Designing a minibinder against bacterial rubrerythrin

The binder covers a mostly helical surface of rubrerythrin, where nonpolar side chains run between charged edges and neighboring loops. It is a 71-residue minibinder that meets this surface mainly through its second helix. All structures and binding changes here come from prediction, with no measurements behind them.

Target sequence: MPINFNADEIFEMAIKSERNAVKMYGDLAKKHQSPGISEELLKMAQMEADHANIFVEMRRELPEDMRNTVFDPNDEAAKYLKAVADASIAEGSPEIAEKMTGEESLEEILKLAIELEKQAILFYLGMKDMVPERLGRGKIEEIIKEEQGHIVTLSNRLKAL

Starting binder: SQKEKREKQLKMLKRQLKQAEEDLEEAEASDDPNAPERVSALQVIIPALNQQIFIVKILIKLDAYEEAKNQ

Modelled complex:
């Protein structure tokens, strides 16, 4: 059998990504303490924490027969994820640490946060197709919707600068 | 060769992540007037590095999947 994405490993990666987002938005809220902005960023951090908990629960509820395989007929989700990952690496040609000086403006930080939200959405789109409906595909769809809302919030703040 | 390229990339990203985490710890303990700005930047850089590591790990898995399927 071909090696599929291990469902347990996929959820572990999603959990780690969400926890990184919690830290990012929480820390940005501390830095940017204007009323309204700080409150929005803290709300986004809480939503990412809720997402992490949803993924933890889904991972814990995985049936034993699904821990080593995922449902991916005709390899459509795998082909999609490879295309997204290849495109993401091509677009981010320099290493992020090499581009960042440590003195980035709020504008630059908001643009980077938007890019991270985009990458999460693209990954979760592929992930949801590997998860049967009864095991929480609908919860992943809700998470995607909330990440889309984060992009709108961040974009509005970027325009107001 | 593709596998070796991806493993090299992963190793480099993990080194960058470790360095960024150490830089954050140093900046958090620093009295330098610019330390808070460095902390803020590193707190975005670290999640971005973790996302790139995640992407490379996916590519490694997908390359292995294609290789196994073609055998």
């Amino acid at each position: 059998m071909p090696i599929n994405f291990n469902a347990d490993e996929i959820f572990e990666m999603a959990i780690k990504s969400e926890r990184n987002a919690v830290k990012m938005y929480g820390d940005l809220a501390k830095k940017h303490q204007s009323p309204g902005i700080s409150e929005e960023l803290l709300k986004m951090a809480q939503m990412e924490a809720d997402h992490a908990n949803i993924f933890v629960e889904m991972r814990r509820e995985l049936p034993e027969d699904m821990r080593n395989t995922v449902f991916d007929p005709n390899d459509e989700a795998a082909k999609y994820l490879k295309a997204v990952a290849d495109a993401s690496i091509a677009e981010g040609s320099p290493e992020i640490a090499e581009k960042m000086t440590g003195e980035e403006s709020l504008e630059e930080i908001l643009k980077l946060a938007i890019e991270l939200e985009k990458q999460a959405i693209l990954f979760y789109l592929g992930m949801k197709d590997m998860v049967p409906e009864r095991l929480g595909r609908g919860k992943i769809e809700e998470i995607i919707k909330e990440e889309q809302g984060h992009i709108v919030t961040l974009s509005n703040r970027l325009k107001a600068l | 060769s593709q596998k070796e390229k991806r493993e090299k990339q992963l190793k480099m990203l993990k080194r960058q992540l470790k360095q960024a985490e150490e830089d954050l710890e140093e900046a958090e303990a620093s009295d330098d007037p610019n330390a808070p700005e460095r902390v803020s930047a590193l707190q975005v850089i670290i999640p971005a590095l973790n996302q790139q590591i995640f992407i490379v790990k996916i590519l490694i898995k997908l390359d292995a999947y294609e290789e196994a399927k073609n055998q």

Substitutions are always in the binder, in helix 2 unless noted. Each candidate is built on and compared with the current lead, initially the starting binder.

1. Pro47Trp + Lys57Arg gives much higher predicted affinity and becomes the current lead. Pro47 packs only against target Met24, whereas tryptophan hydrogen-bonds to target Ser17 and spreads across Asn20, Ala21, Met24, Tyr25, Ala113, Leu116 and Glu117. Lys57 grazes target Met13, while arginine forms salt bridges with Glu9 and Glu12. Filling a pocket and pairing charges could both help, as could removing a proline from a helix.

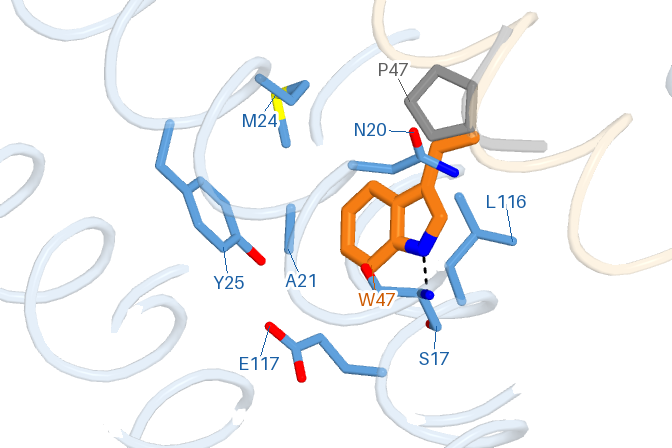
Pro47Trp near target Ser17, Met24 and Leu116, with the old side chain gray, the new one orange and target residues blue. Throughout, dashed lines are the polar contacts of just the one model drawn; the text counts only contacts that most of the models share.

2. Leu42Ala + Ile58Val underperforms in silico. Shortening Leu42 removes its contact with the target's loop at Gly102. Valine packs against target Phe5 and Phe123, where Ile58 only brushes Ile10, Met13 and Phe123, so the loss at 42 is the more visible cost.

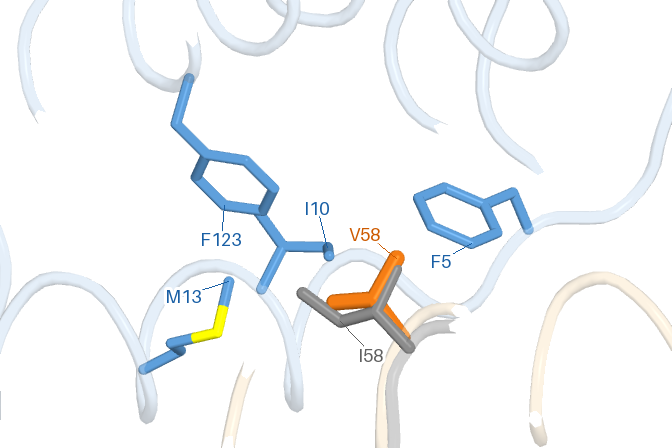
Ile58Val beside target Phe5, Met13 and Phe123.

3. Ser40Lys + Leu59Glu is predicted to be strongly deleterious. The complex cannot be modelled reliably, leaving only the old contacts as clues. Ser40 hydrogen-bonds to target Asp27, and Leu59 rests on target Ala85. Lysine may crowd the first site, and glutamate may be repelled by target Asp86 at the second.

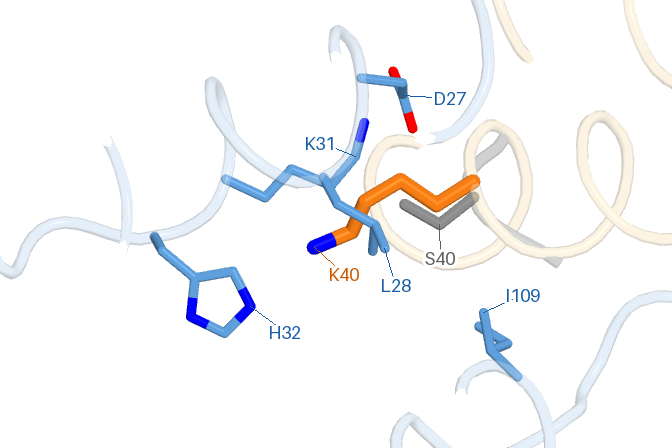
Ser40Lys, overlaid on the earlier design's pose, near target Asp27 and Lys31.

4. With Trp47Asp + Phe54Ile, predicted affinity is far lower. Aspartate finds a salt bridge with target Lys23, but sits near the like-charged Asp27 and abandons most of the tryptophan pocket. Isoleucine keeps target Lys16 while losing Phe54's contacts with Glu12 and Met13. The new ion pair apparently cannot replace so much packing.

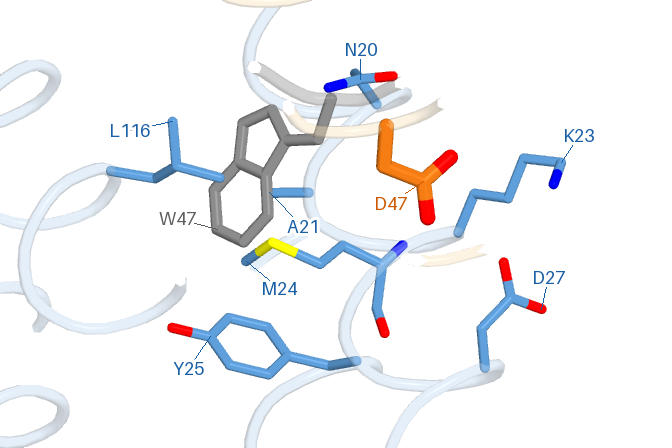
Trp47Asp near target Lys23, Met24 and Asp27.

5. Gln16Glu + Trp47His + Leu59Trp underperforms in silico. Histidine retains part of the pocket but loses target Tyr25, Ala113, Glu117 and the hydrogen bonds to Ser17, so its ring is probably too small. Trp59 extends from target Ala85 to Lys82, Asp86 and Ile89 without rescuing the candidate. In helix 1, position 16 loses a faint contact with target Ala97 and Glu98.

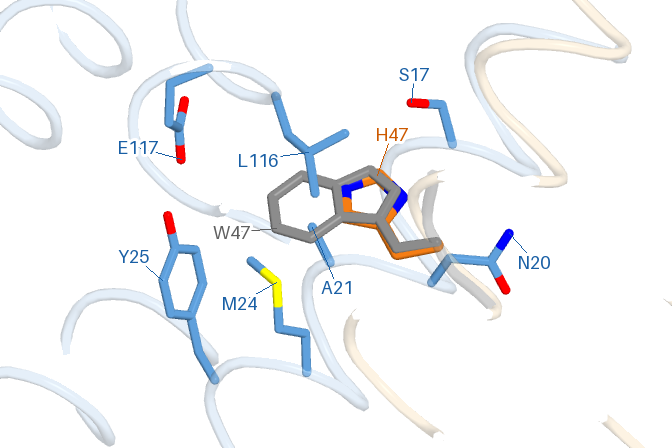
Trp47His among target Ser17, Tyr25 and Leu116.

6. Arg6Glu + Ala41Val + Leu62Gly is predicted to be neutral, and the current lead stays. In helix 1, Arg6's salt bridge to target Asp86 goes, but so does its repulsive proximity to Lys82. Val41 touches the same target residues as alanine: Gly102, Glu104 and Ile109. Glycine gives up Leu62's packing on target Phe5, Ala78, Leu81 and Lys82, and the contacts don't explain why that is tolerated.

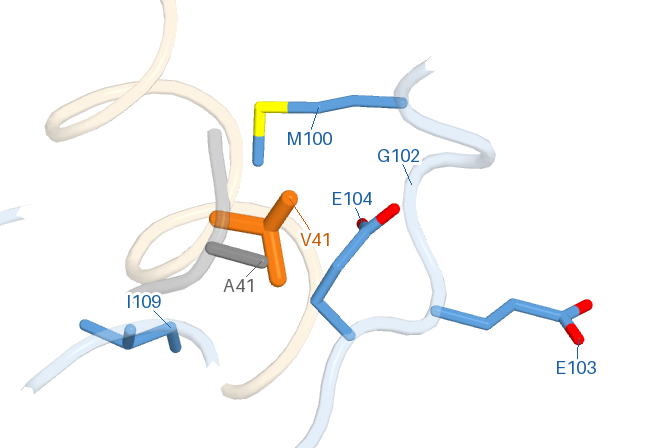
Ala41Val beside target Gly102, Glu104 and Ile109.

7. Trp47Leu + Tyr65Lys underperforms badly in silico. No trustworthy binding pose emerges. Leucine is nonpolar but lacks tryptophan's broad ring and its hydrogen-bond donor for target Ser17. Lysine replaces a tyrosine that packs on target Ile3 and hydrogen-bonds to Asp75. Either loss could be responsible.

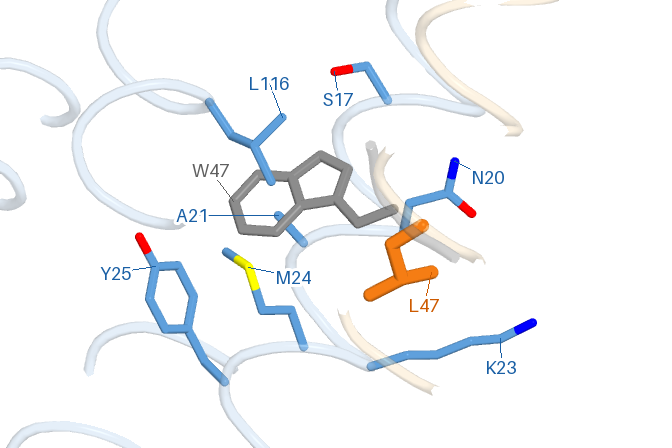
Trp47Leu near target Ser17, Met24 and Leu116.

8. Predicted affinity is much lower for Ala41Ile + Asn50Tyr + Asp63Ala. Isoleucine stays on the target's Gly102 loop but loses Ile109, and Tyr50 adds target Asn20 to the existing Lys16 contact. Ala63 cannot keep the salt bridge to target Lys82. Binder Arg6 and Arg38 also lose salt bridges, hinting that the added bulk shifts the fit.

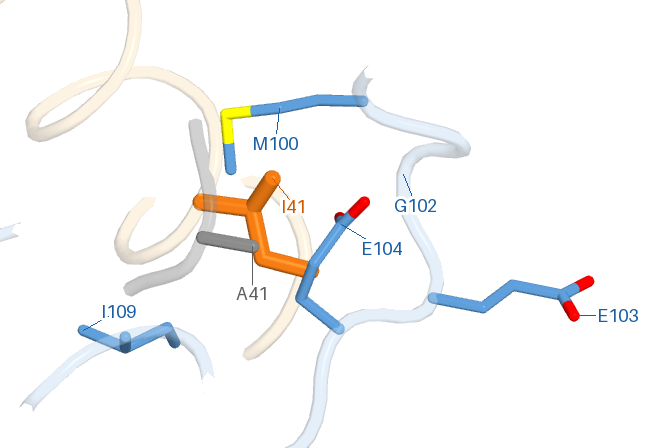
Ala41Ile against target Gly102, Glu103 and Glu104.

9. Ile46Met + Ile58Thr + Asp63Ala is predicted to be deleterious. Position 46 only skims target Asn20 with either side chain. Thr58 puts a hydroxyl in a nonpolar patch, trading light contacts with target Ile10, Met13 and Phe123 for a faint one with Phe5. That mismatch and the lost salt bridge from 63 to target Lys82 are both plausible costs.

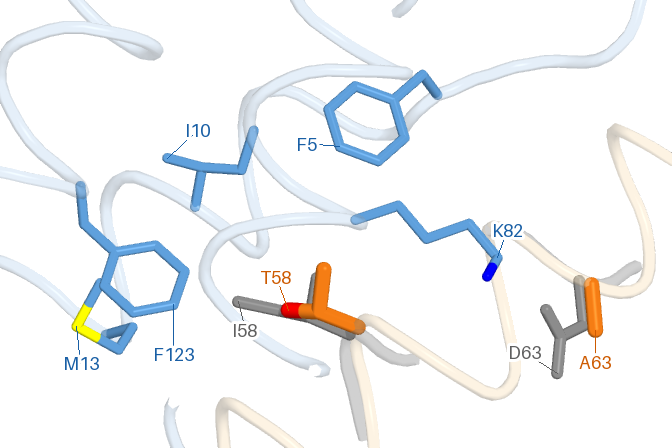
Ile58Thr and Asp63Ala with target Phe5, Met13, Lys82 and Phe123.

10. Gln51Met + Ile55Phe outperforms the current lead in silico and replaces it. Methionine keeps glutamine's contact with target Leu116 and adds Gln119. Phenylalanine retains target Ala85, Ile89 and Gln119, releases Phe123, and gains Val84 and Ser88. These positions lie one helical turn apart, and together they probably bury more nonpolar surface.

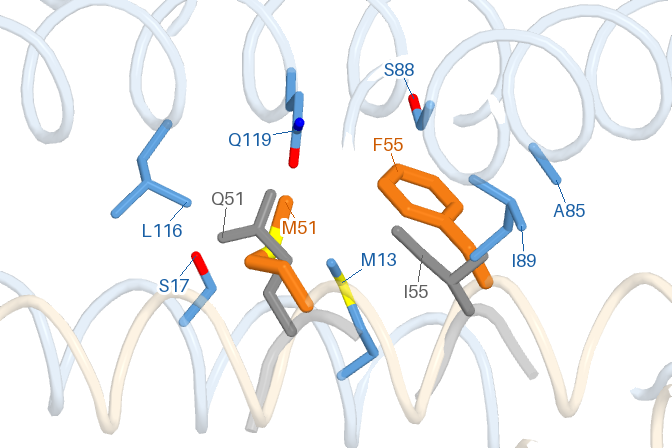
Ile55Phe and Gln51Met near target Ala85, Ile89, Leu116 and Gln119.

11. For Val44Leu + Ile58Phe + Lys61Tyr, predicted affinity is lower. Leu44 adds target Ala113 and Leu116 to valine's Met24, Ile109 and Leu112, and Phe58 adds target Leu81 to Phe5. However, Tyr61 exchanges the salt bridge with target Glu9 for packing on Phe5, and binder Trp47 loses target Tyr25. Lost charge pairing or crowding may outweigh the extra contacts.

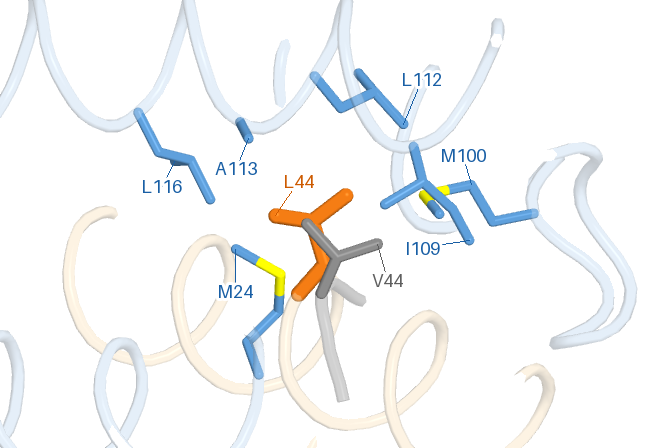
Val44Leu among target Met24, Leu112 and Leu116.

12. Trp47Pro + Met51Gln + Tyr65Phe is predicted to be severely deleterious. Restoring proline leaves only target Asn20 in contact with 47, and restoring glutamine loses target Leu116. Without tyrosine's hydroxyl, Phe65 cannot hydrogen-bond to target Asp75 and only grazes Ile3 and Asn4. The emptied pocket at 47 is the likeliest main cause, though all three sites lose contact.

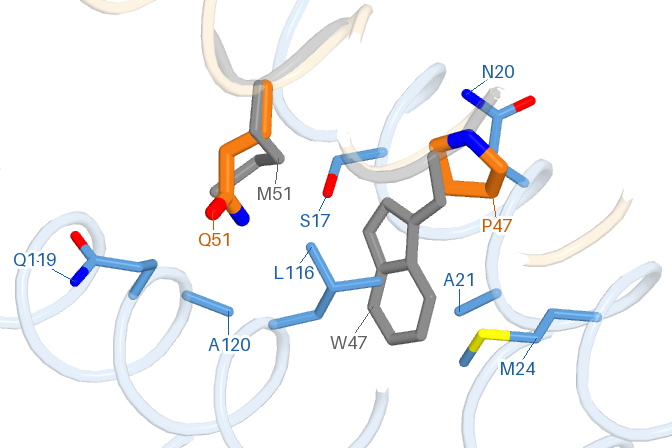
Trp47Pro and Met51Gln near target Asn20, Leu116 and Gln119.

13. Phe54Leu + Leu59Lys + Leu62Tyr has higher predicted affinity and is carried forward. Leu54 preserves the packing on target Met13 and Phe123, while Lys59 keeps target Lys82 and Ala85 but drops Asp86. The clearest change is at 62, where leucine touches only target Lys82 in the outgoing lead and tyrosine also reaches Phe5, Ala78 and Lys79. That wider coverage may explain the gain.

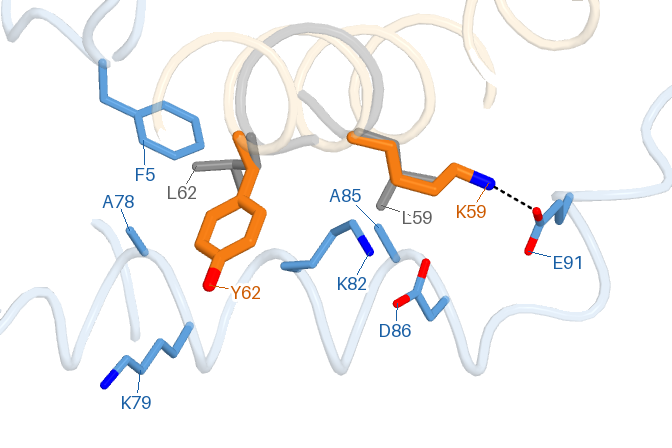
Leu59Lys and Leu62Tyr beside target Phe5, Ala78, Lys82 and Ala85.

14. Arg38Leu + Lys61Gln underperforms in silico. Leucine packs on target Gly102, which arginine only skims, but removes a positive charge near an acidic loop. Gln61 keeps target Phe5, loses Asn4, and reduces the Glu9 salt bridge to a hydrogen bond. These acidic edges seem to prefer charged partners.

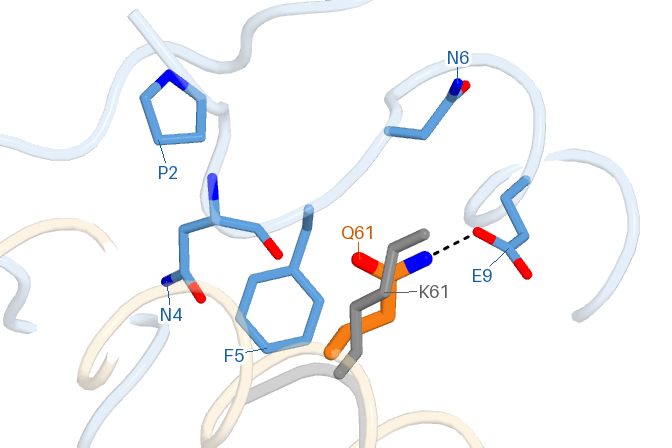
Lys61Gln near target Asn4, Phe5 and Glu9.

15. The prediction for Val44Thr + Ala48Met is deleterious. Threonine is similar to valine in shape but polar, and it holds target Leu112 while losing Met24 and Ile109. Met48 reaches beyond alanine's contact with target Leu116 to Ile96, Ala97 and Met100. That reach either fails to offset the loss at 44 or is itself a poor fit.

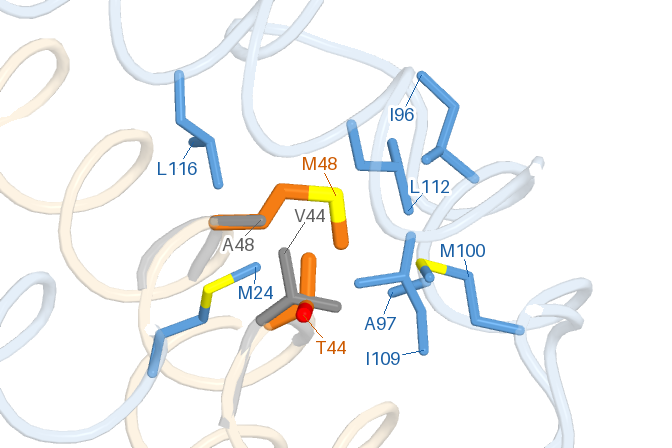
Val44Thr and Ala48Met with target Met24, Met100, Leu112 and Leu116.

16. Met12Lys + Leu54Phe + Tyr65Glu yields lower predicted affinity. In helix 1, position 12 swaps packing on target Pro94 for a salt bridge with Glu98. Phe54 adds target Ile10 to Met13 and Phe123. Glu65 still touches target Ile3 and Asn4 but loses Asp75, a plausible cost since an acid is replacing the hydrogen-bond donor to another acid.

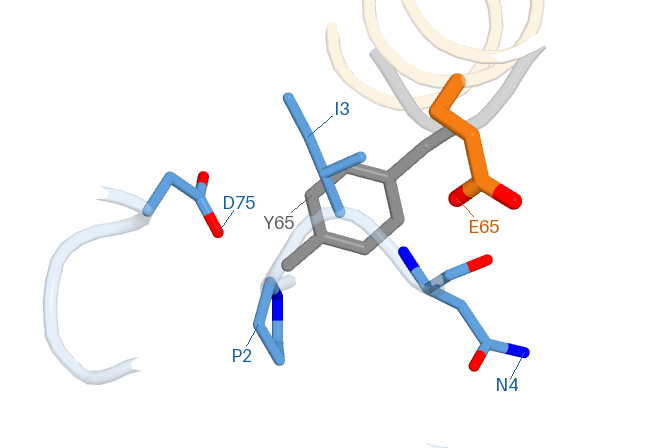
Tyr65Glu beside target Ile3, Asn4 and Asp75.

17. Val44Leu + Tyr65Glu underperforms the current lead in silico. Leucine extends valine's contacts to target Met100, Ala113 and Leu116, while binder Trp47 loses Ala113. Glu65 touches target Pro2 and Ile3 but forfeits tyrosine's hydrogen bond to Asp75. That loss is a reasonable suspect, although crowding at 44 cannot be excluded.

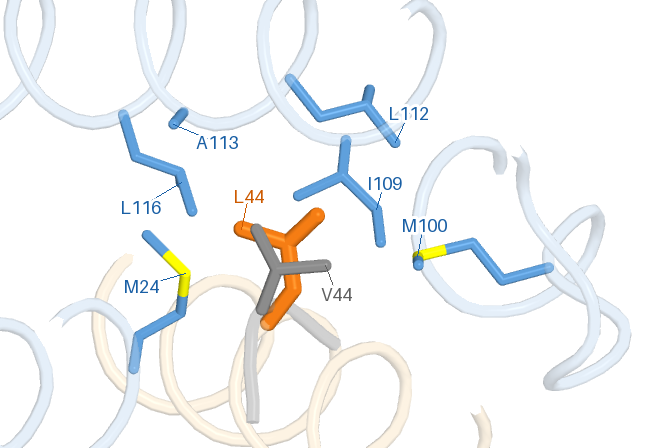
Val44Leu near target Met100, Ala113 and Leu116.

18. Glu37Asn + Gln43Ser + Lys59Ile is predicted to be beneficial and becomes the current lead. Asn37 keeps the contact with target Lys31, and the smaller Ser43 releases target Lys23 while still hydrogen-bonding to Asp27. Ile59 adds target Ile89 to Lys82 and Ala85 and removes a positive charge beside Lys82. Binder Asn34 and Arg38 also engage target Glu103, and Glu28 pairs with target Lys23, so the gain may be spread out.

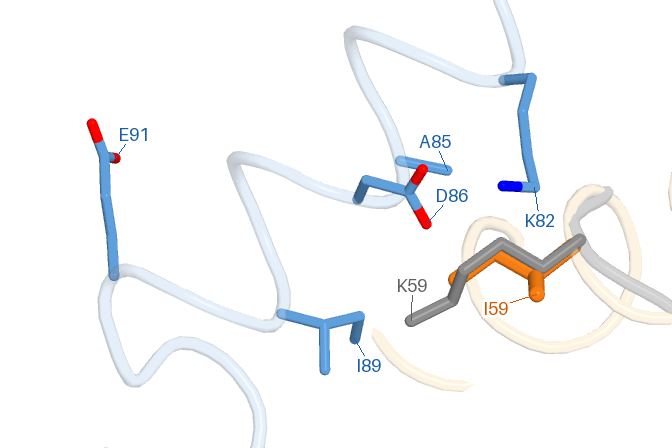
Lys59Ile against target Lys82, Ala85 and Ile89.

19. With Asn37Asp + Leu54Val + Ile58Leu, predicted affinity is essentially unchanged, so the current lead is kept. Asp37 adds a salt bridge with target Lys31. Meanwhile, Val54 loses target Phe123, and Leu58 loses target Leu81 and Ala85. Better charge pairing and thinner packing may cancel out.

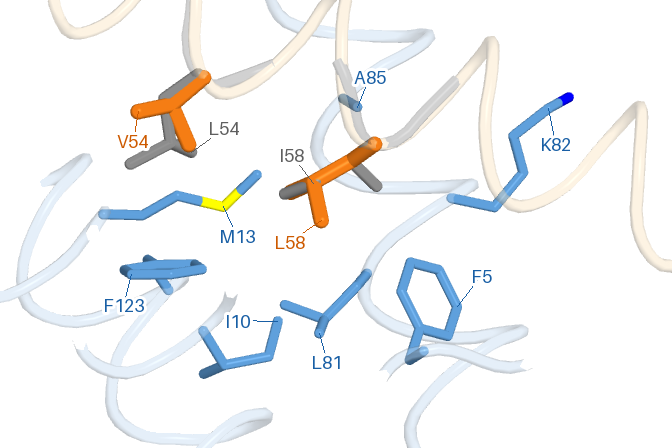
Ile58Leu and Leu54Val near target Met13, Leu81 and Phe123.

The best design overall is candidate 18, with far higher predicted affinity than the start and a confidently modelled interface. It carries Glu37Asn + Gln43Ser + Pro47Trp + Gln51Met + Phe54Leu + Ile55Phe + Lys57Arg + Leu59Ile + Leu62Tyr.

Final binder: SQKEKREKQLKMLKRQLKQAEEDLEEAEASDDPNAPNRVSALSVIIWALNMQILFVRIIIKYDAYEEAKNQ

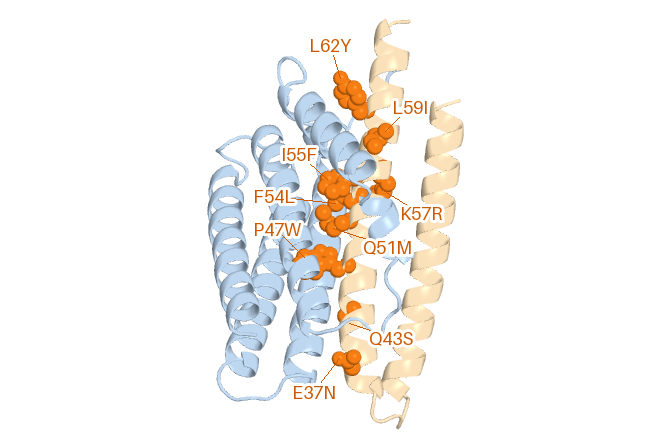
The final complex, with the target pale blue, the binder pale orange and side chains that differ from the start as orange spheres.

Since every candidate combines substitutions, the preferences at individual positions are inferences. The predictions most clearly favor tryptophan at binder position 47, in the pocket around target Met24, Tyr25 and Leu116; every candidate replacing it underperforms. Along the same helix face, they favor compact Val44 and Ala48 against target Leu112, Met51 on target Leu116, Phe55 and Ile59 over target Ala85 and Ile89, and medium-sized aliphatic residues at 54 and 58 against target Met13.

At the edges, they favor positive side chains at 38, 57 and 61 for the target's glutamates, Asp63 for target Lys82, and Tyr65 for target Asp75. Tyr62 fits well, although a candidate with glycine there is neutral. They argue against putting polar side chains at 44 or 58, placing acids near target acids, and adding bulk at the expense of a salt bridge.